The target is large ribosomal subunit protein bL28 from Bacteroides fragilis.

Target sequence: MSKICQITGKKAMIGNNVSHSKRRTKRTFDLNLFNKKFYYVEQDCWISLSLCAAGLRIINKKGLDAALNDAVAKGYCDWKTIKVVG

Starting antibody Fv, numbered sequentially along each chain (H: marks heavy, L: light, and target residues have no prefix): VH: EVQLVESGGGLVKPGGSLRLSCAASGFTFDYYWMHWVRQTPEKRLEWVATISSSSRLIYFPDSVKGRFTISRDNAKNSLYLQMNSLRAEDTAVYYCARGNGPKSILLLRLMSVWGQGTTVTVSS VL: DIVMTQTPLSLSVTPGQPASISCKSSQRVVDYRGYTSLNWYLQKPGQSPQLLIYYVSDRFSGVPDRFSGSGSGTDFTLKISRVEAEDVGVYYCMQETESSDTFGGGTKVEIK

Computed backbone of the complex, before any changes:
Amino acid sequence: MSKICQITGKKAMIGNNVSHSKRRTKRTFDLNLFNKKFYYVEQDCWISLSLCAAGLRIINKKGLDAALNDAVAKGYCDWKTIKVVG
Amino acid sequence: EVQLVESGGGLVKPGGSLRLSCAASGFTFDYYWMHWVRQTPEKRLEWVATISSSSRLIYFPDSVKGRFTISRDNAKNSLYLQMNSLRAEDTAVYYCARGNGPKSILLLRLMSVWGQGTTVTVSS
Amino acid sequence: DIVMTQTPLSLSVTPGQPASISCKSSQRVVDYRGYTSLNWYLQKPGQSPQLLIYYVSDRFSGVPDRFSGSGSGTDFTLKISRVEAEDVGVYYCMQETESSDTFGGGTKVEIK
Repeated sequence: MSKICQITGKKAMIGNNVSHSKRRTKRTFDLNLFNKKFYYVEQDCWISLSLCAAGLRIINKKGLDAALNDAVAKGYCDWKTIKVVG
Repeated sequence: EVQLVESGGGLVKPGGSLRLSCAASGFTFDYYWMHWVRQTPEKRLEWVATISSSSRLIYFPDSVKGRFTISRDNAKNSLYLQMNSLRAEDTAVYYCARGNGPKSILLLRLMSVWGQGTTVTVSS
Repeated sequence: DIVMTQTPLSLSVTPGQPASISCKSSQRVVDYRGYTSLNWYLQKPGQSPQLLIYYVSDRFSGVPDRFSGSGSGTDFTLKISRVEAEDVGVYYCMQETESSDTFGGGTKVEIK
């Protein structure tokens, strides 16, 4: 199960974020990943992506096809592993 | 169990028309791209038509473009091929084939399940 | 259209021996994503075609590991490491591009 945003490559972290201070803090990065279903018009299918909010904003701004092509080119996801759900 | 059953084949004169049907069962039909492929008497396989899950995308080779129409009725789990202006060269066994939909976007079109075929003969 | 040429046209094999089938395309078979959609099908006597190999080398579900595919560019090969009686039939390669799918002419495999 992937723990990264498939559009931005940002990772979900649960645990302390260690700055270079003397103490660890008990904070998590507020990077919540959620699964969202999208209609991919170019292939007439429904796909499921694991995203953060920033990833969803990118899709909404430039469209699903453009966002996917960019993410694949950057290595954040792979066409082979994109799940088709409908 | 996944099944595809073609029907509607027969003998028709050149210039005539024929409508093939493919009844699908054992899977969620509207998740899958569907195809028609024919096999000539010389045993050559020829792709004939492709239709996406909601019919938004439709493709034909030049040899049948303008003469054949592909359609589907997702409520009836049925795929159709309307063949017009038939020629002797269209004589073949016609198979319907199913894509490999809910696995990977790379596999949408992959013809992984084939029916038994229906024979079309175009002759005077 | 991409022309797919298979050799040999027929092949007679002693059971348990290897077999090799060549498929050559008239131009490179690479889609815009960089994947090579080159597939192999077997049509056993009296049956419809069945998928064996997709994307050059990936075995379809239930296909024995004695079947393997390889190749790149314009040259592709299907190998059967040990031919069995159930492997008899006609083998077809097939390419799919965005707008065109074409099959090779077929290779008949028989047991001698």

All structures and binding outcomes here are computed predictions rather than measurements.

The first variant combines H:K103L and H:S104D in CDR-H3 with L:R33K in CDR-L1. In the starting design, H:K103 grazes I82, H:S104 hydrogen-bonds to the backbone of K80, and L:R33 rests against W79. The sequence containing these substitutions is predicted to bind with about the same tightness, so the start remains the current lead. H:L103 has no stable partner and H:D104 only brushes V84, while L:K33 keeps the contact with W79. The lost hydrogen bond appears dispensable in this combination.

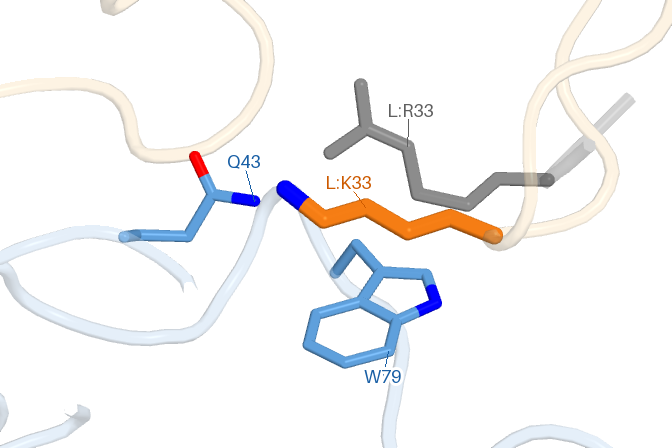
L:R33K beside Q43 and W79, with the old side chain in gray, the new one in orange and target residues in blue. These views use one predicted model apiece and draw its polar contacts as dashes; a bond that most other predictions lack is treated as absent in the text.

H:S104T adds a methyl group to the serine that bonds to the K80 backbone. In silico, it should leave affinity essentially unaltered, and it is not retained. The threonine lies against K80 without the hydrogen bond, and L:Y35 also reaches K80, so modest packing may offset the lost polar contact.

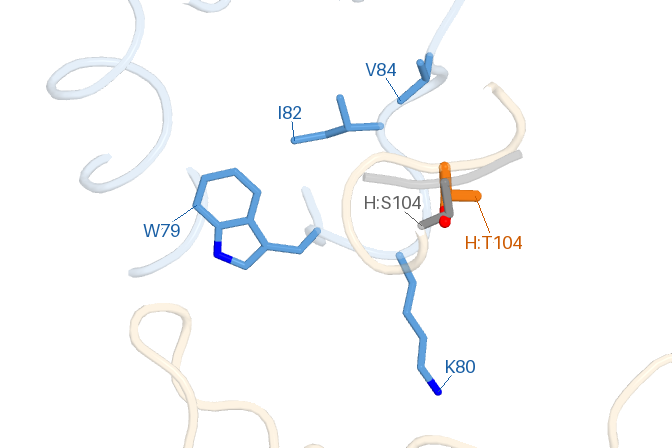
H:S104T with W79, K80, I82 and V84.

In CDR-H2, H:R56K replaces an arginine that lies across Y39, V41 and D44. Carrying the lysine, the binder is expected to bind like the current lead, which stays in place. Only the D44 contact survives. This suggests that a long, positively charged side chain near that aspartate matters more than reaching Y39 and V41.

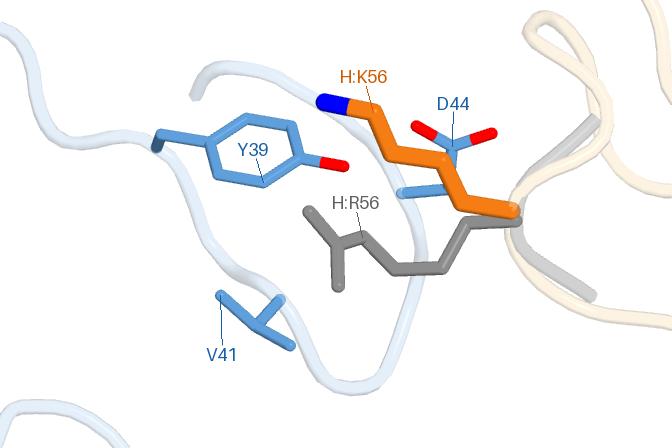
H:R56K with Y39, V41 and D44.

The adjacent substitution, H:L57D, exchanges a leucine touching Q43 and D44 for an aspartate. This sequence is predicted to bind more loosely and is set aside. Its placement on the target is too uncertain to assign contacts. Plausibly, the change both removes nonpolar surface and brings a negative charge close to that of D44.

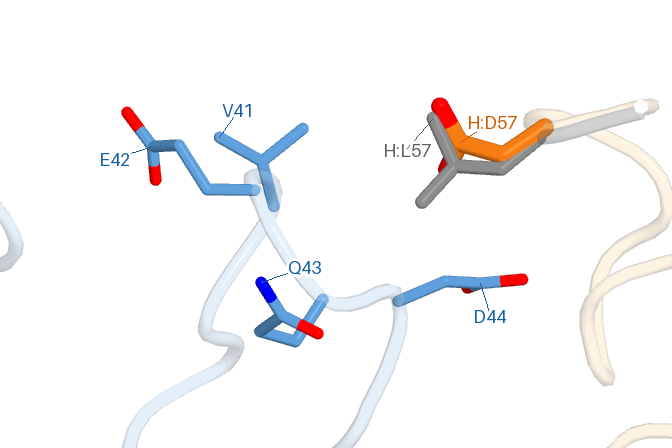
H:L57D superimposed on the earlier design's pose, with V41, E42, Q43 and D44.

H:I105L alters the branching of a CDR-H3 residue seated among Y40, Q43, C45 and W79. Computationally, the substitution should have little effect on affinity, and isoleucine is kept. The leucine gives up C45 but reaches I47, I82 and V84, while L:D58 gains a salt bridge with K80. This largely hydrophobic patch seems to accept either isomer, and the additional contacts bring no evident advantage.

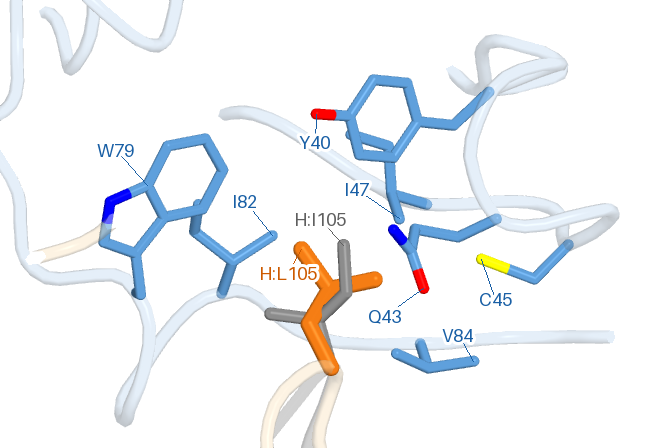
H:I105L among Y40, Q43, C45, I47, W79, I82 and V84.

Earlier in the same loop, H:P102S replaces a proline in marginal contact with V84. With serine here, the binder is predicted to bind better than the current lead, and it takes over that role. The serine itself remains peripheral, but H:I105 now lies against I82 and forms a backbone-to-backbone hydrogen bond with it. Removing the proline ring probably lets the loop settle against the target, an effect exerted through a neighbouring residue.

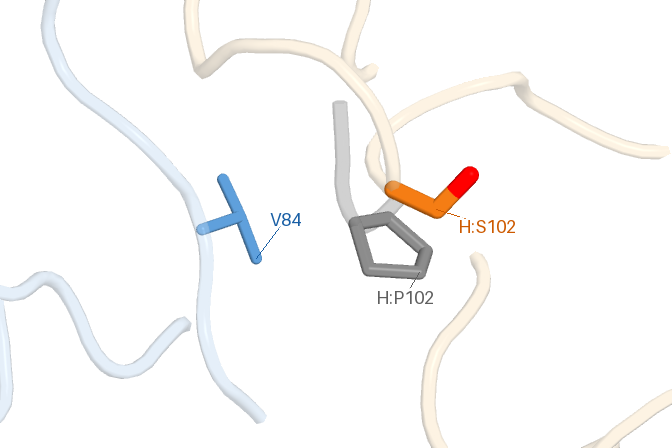
H:P102S beside V84.

The next variant introduces H:S104R, H:L108R and L:Y35R. In the current lead, H:S104 skims K80, I82 and V84, H:L108 contacts Q43 and C45, and L:Y35 hydrogen-bonds to D78 while touching W79. The sequence containing the three arginines is modelled as binding far more loosely and is discarded. No reliable bound arrangement emerges. Bulky cations may suit neither the nonpolar surface nor the vicinity of K80, although no single substitution can be blamed.

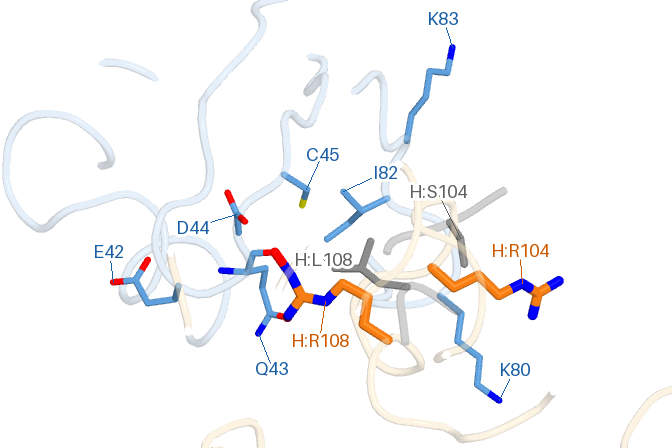
H:L108R and H:S104R with E42, Q43, D44, C45, K80, I82 and K83.

L:R33F places an aromatic ring where arginine rests against W79. In silico, it should raise affinity, and it is carried forward. The phenylalanine keeps W79 and adds Q43. A flat, nonpolar ring probably complements the tryptophan and the adjoining glutamine better than a flexible, charged chain does.

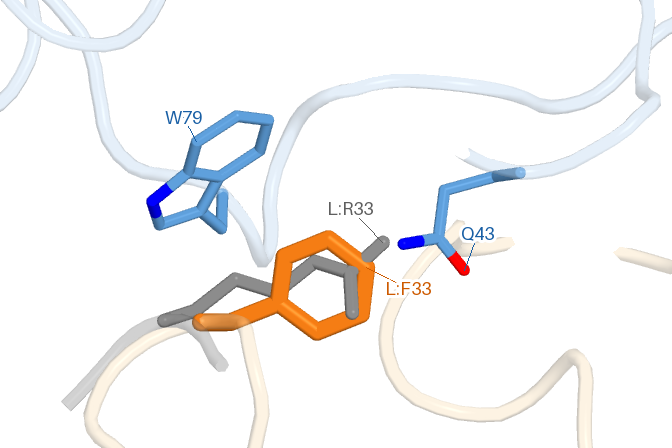
L:R33F with Q43 and W79.

L:F33M then exchanges that ring, with its contacts to Q43 and W79, for a flexible thioether. Carrying methionine, the binder is expected to bind worse than the current lead, so phenylalanine stays. L:M33 touches only W79, and although L:Y32 picks up Q43, H:I105 loses its packing with I82 and H:L108 loses Q43. Hydrophobicity alone thus appears insufficient, and the shape of the ring may also help to seat CDR-H3.

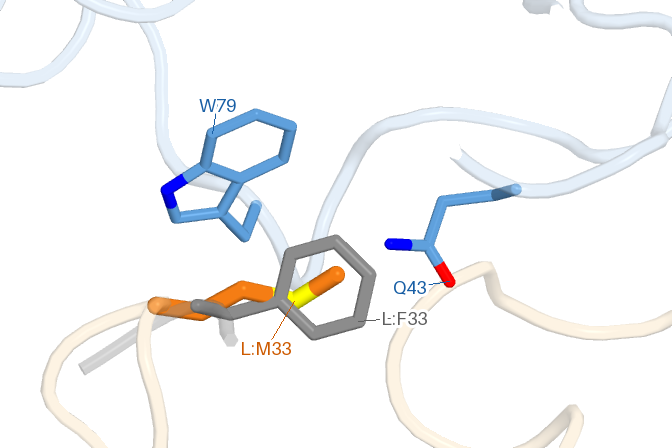
L:F33M with Q43 and W79.

One position earlier, L:Y32M replaces a tyrosine that hydrogen-bonds to Y40 and D65. The resulting sequence is predicted to bind about as tightly, and the current lead is unchanged. Methionine makes neither bond and leans on Q43 instead. The tyrosine's bonds may offer little net benefit, since polar groups must shed water to form them.

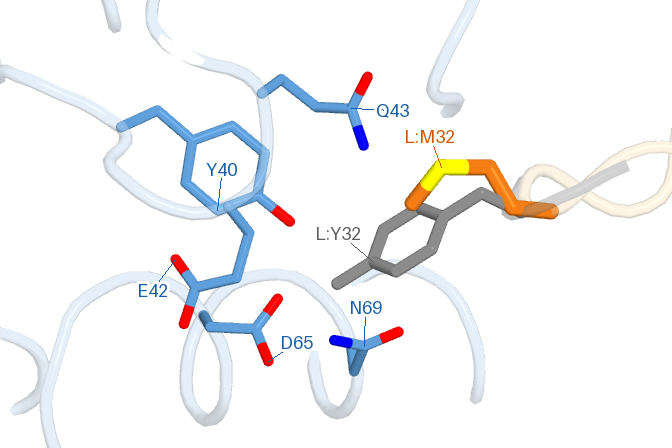
L:Y32M with Y40, E42, Q43, D65 and N69.

H:R56W, H:I105K and H:L108Y are made together. At this stage H:R56 contacts V41 and D44 and bonds to the V41 backbone, H:I105 sits among Y40, Q43, C45, W79, I82 and V84, and H:L108 meets Q43 and C45. By computation, the combination should lower affinity sharply, and it is dropped. The complex cannot be modelled with confidence. Burying a lysine in the hydrophobic patch is a likely cost, but either new aromatic residue could also contribute.

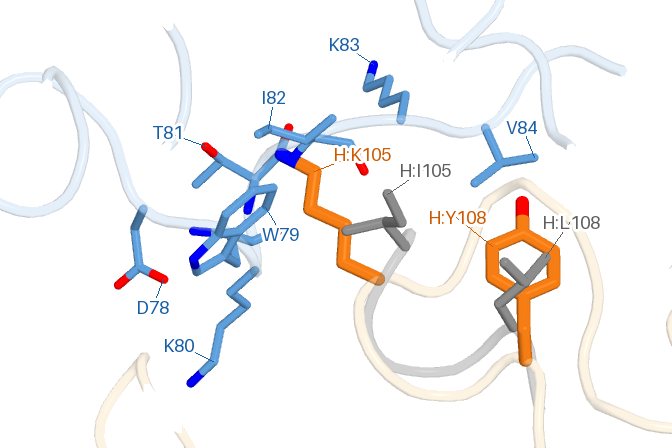
H:I105K and H:L108Y superimposed on the earlier design's pose, with target residues D78 to V84.

Another variant joins H:Y31F in CDR-H1 with H:S104T and L:Y32F. Beforehand, H:Y31 touches G86, H:S104 bonds to the K80 backbone, and L:Y32 bonds to Y40 and D65. Carrying all three, the binder is predicted to bind better than the current lead and replaces it. H:F31 and H:T104 preserve their predecessors' contacts, whereas L:F32 now lies against Y40, E42 and Q43, and H:R56 regains Y39. The repacking at L:32 is a plausible source of the gain, particularly as H:S104T alone is neutral in the starting design, but its contribution is not isolated.

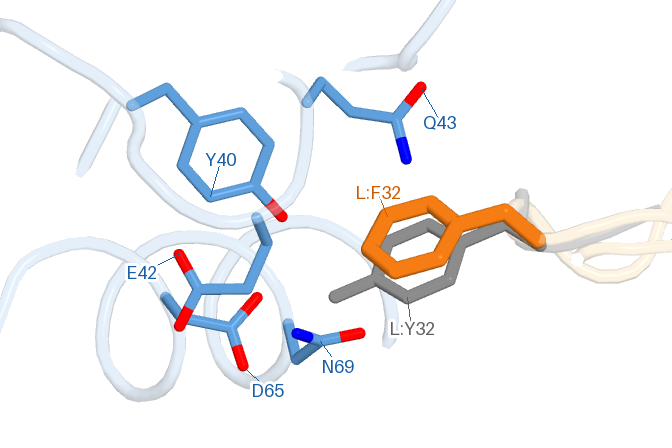
L:Y32F with Y40, E42, Q43, D65 and N69.

H:S52G, H:S53R and L:Y35E alter two polar regions. H:S52 bonds to D44 through its side chain and H:S53 through its backbone, while L:Y35 bonds to D78 and touches W79. The sequence containing these substitutions is expected to bind more loosely and is not kept. H:R53 retains the backbone bond and reaches C45 and the G86 backbone, and H:L57 gains E42. However, H:G52 scarcely meets D44, H:R56 loses it, and L:E35 has no persistent contact. A weaker hold on D44 and repulsion between the glutamate and D78 could each outweigh the additions.

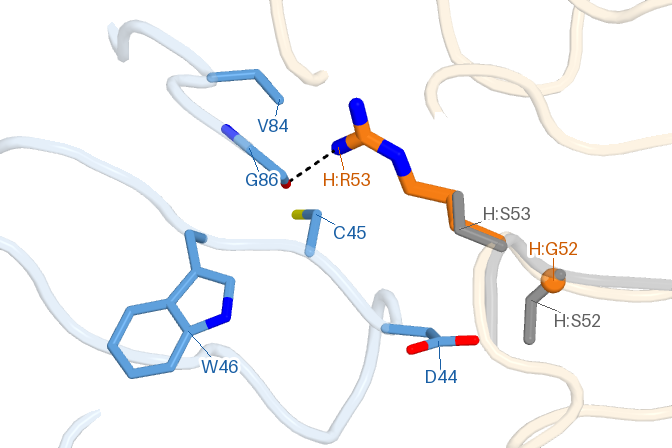
H:S53R and H:S52G with D44, C45, W46, V84 and G86.

L:F32N puts a small amide in place of the ring lying against Y40, E42 and Q43. In silico, this should lower affinity, and phenylalanine is retained. The asparagine finds no lasting partner, H:T104 trades its bond to K80 for simple packing, and H:I105 loses its packing with I82. Given that methionine matches tyrosine here, the position seems to need enough size and nonpolar surface to reach the target, though not necessarily a ring.

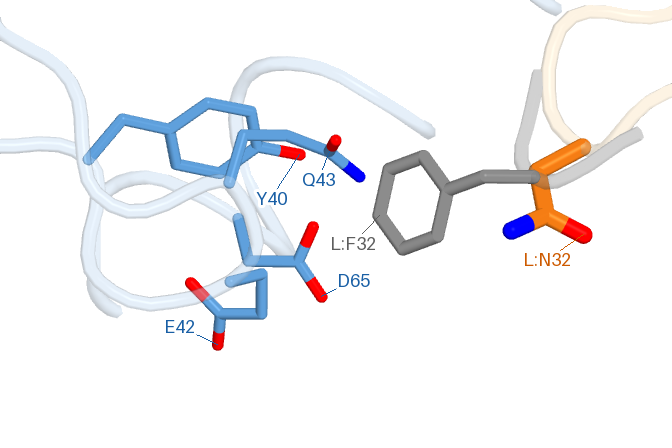
L:F32N with Y40, E42, Q43 and D65.

The following variant carries H:W33E, H:S53N and H:S54Y. The CDR-H1 tryptophan rests on Q43 and bonds to its backbone, and both serines bond to D44. So modified, the binder is predicted to bind much like the current lead, which is kept. H:E33 only grazes Q43, H:R56 loses Y39, and H:I105 and H:L108 lose C45. In exchange, H:N53 bonds to the G86 backbone, H:Y54 keeps its backbone bond while covering D44, W46 and G86, and the backbones of H:S55 and H:R56 also bond to D44. Gains in CDR-H2 may therefore mask losses elsewhere.

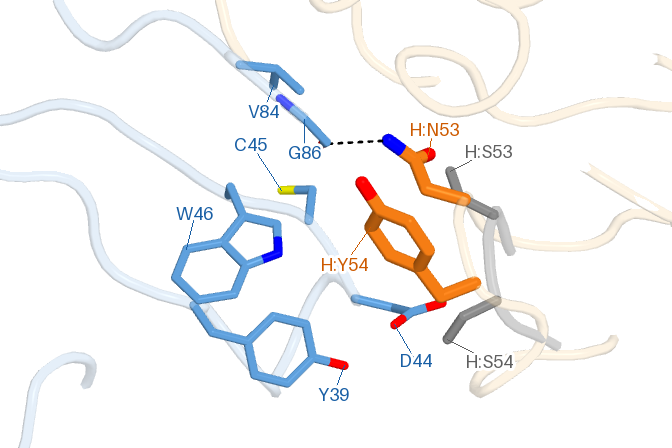
H:S54Y and H:S53N with Y39, D44, C45, W46, V84 and G86.

H:S52R, H:S55G and H:L106F replace, respectively, a serine bonded to D44, a serine at the fringe of D44, and a leucine against W79 and K80. This sequence is computed to bind far more loosely and is set aside. H:R52 touches Q43 and D44 but bonds to the E42 backbone instead, and H:F106 keeps only K80. H:W33 loses its bond to Q43, H:R56 loses D44 and H:L57 loses Q43, although H:F31 gains V84 and L:Y35 gains K80. The arginine may crowd the loop around D44, but the lost W79 contact could matter as well.

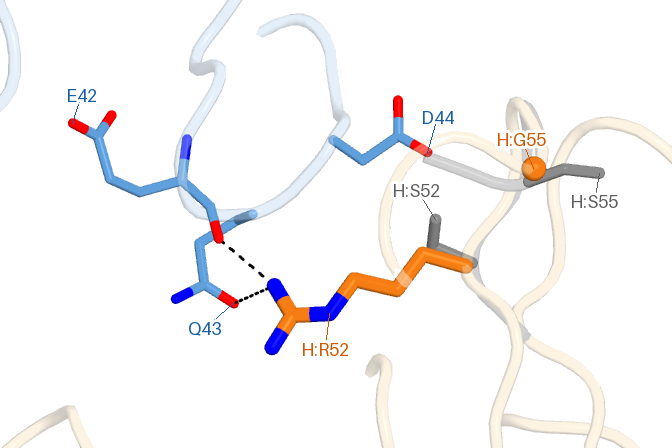
H:S52R and H:S55G with E42, Q43 and D44.

H:R56V substitutes a short, branched residue for the arginine spanning Y39, V41 and D44. In silico, it should reduce affinity, so arginine stays. Valine touches only D44, just as lysine does without penalty in the starting design, so contacts alone do not explain the difference. Positive charge or length near the acidic target surface is the likely distinction.

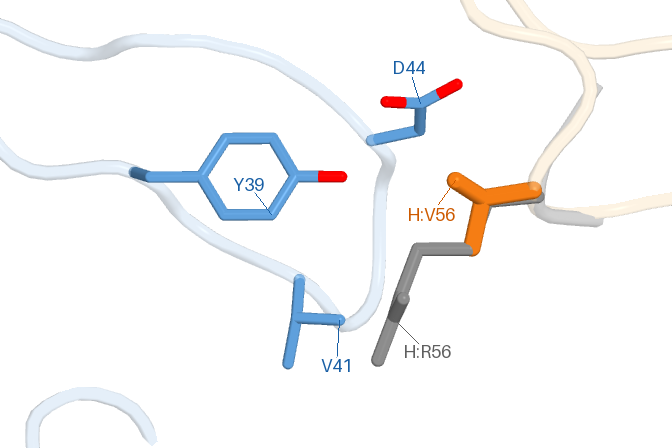
H:R56V with Y39, V41 and D44.

H:W33N, H:S54I and H:I105F change one residue in each heavy-chain CDR. H:W33 engages Q43, H:S54 bonds to D44 through both backbone and hydroxyl, and H:I105 fills the hydrophobic patch while bonding to the I82 backbone. Carrying these substitutions, the binder is predicted to bind far worse than the current lead, and they are not adopted. No dependable model of the complex results. Phenylalanine may fit poorly where isoleucine and leucine both serve, but its effect cannot be separated from the loss of the tryptophan and the hydroxyl.

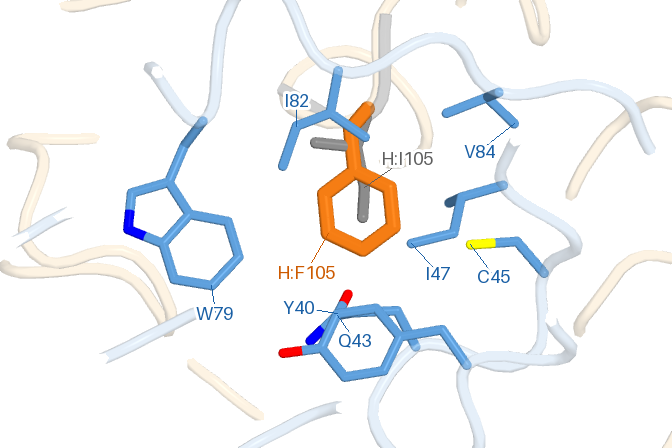
H:I105F with Y40, Q43, C45, I47, W79, I82 and V84.

The best design overall carries H:Y31F, H:P102S, H:S104T, L:Y32F and L:R33F. It is predicted to bind far better than the start, with moderate confidence in the modelled interface.

Final sequence: VH: EVQLVESGGGLVKPGGSLRLSCAASGFTFDFYWMHWVRQTPEKRLEWVATISSSSRLIYFPDSVKGRFTISRDNAKNSLYLQMNSLRAEDTAVYYCARGNGSKTILLLRLMSVWGQGTTVTVSS VL: DIVMTQTPLSLSVTPGQPASISCKSSQRVVDFFGYTSLNWYLQKPGQSPQLLIYYVSDRFSGVPDRFSGSGSGTDFTLKISRVEAEDVGVYYCMQETESSDTFGGGTKVEIK

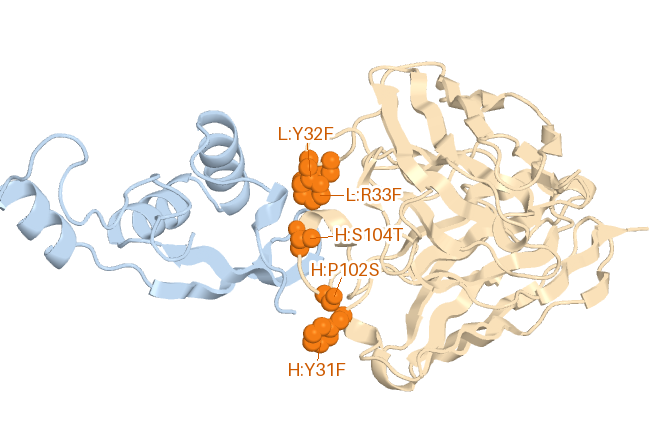
The final complex, with the target in pale blue, the binder in pale orange and side chains that differ from the start as orange spheres.

Taken together, the predictions favor a binder that surrounds D44 with hydrogen-bond donors and covers the surface around Y40, Q43, C45 and W79 with nonpolar side chains. Near D44, this means serine at H:52, backbone donors along CDR-H2, a long cation at H:56 and leucine at H:57, while H:33, H:53 and H:54 tolerate at least one joint replacement. In CDR-H3, the favored pattern is isoleucine or leucine at H:105, leucines retained at H:106 and H:108, and serine rather than proline at H:102, with either serine or threonine at H:104. In CDR-L1, it is a large, mostly nonpolar residue at L:32, phenylalanine at L:33 against W79, and tyrosine retained at L:35 to bond with D78.

Single substitutions argue against an acid at H:57, a short neutral residue at H:56, a small polar one at L:32 and a flexible chain in place of the ring at L:33. Less directly, the combined variants suggest avoiding charge at H:105, H:108 and L:35, and either removing or greatly enlarging the side chain at H:52.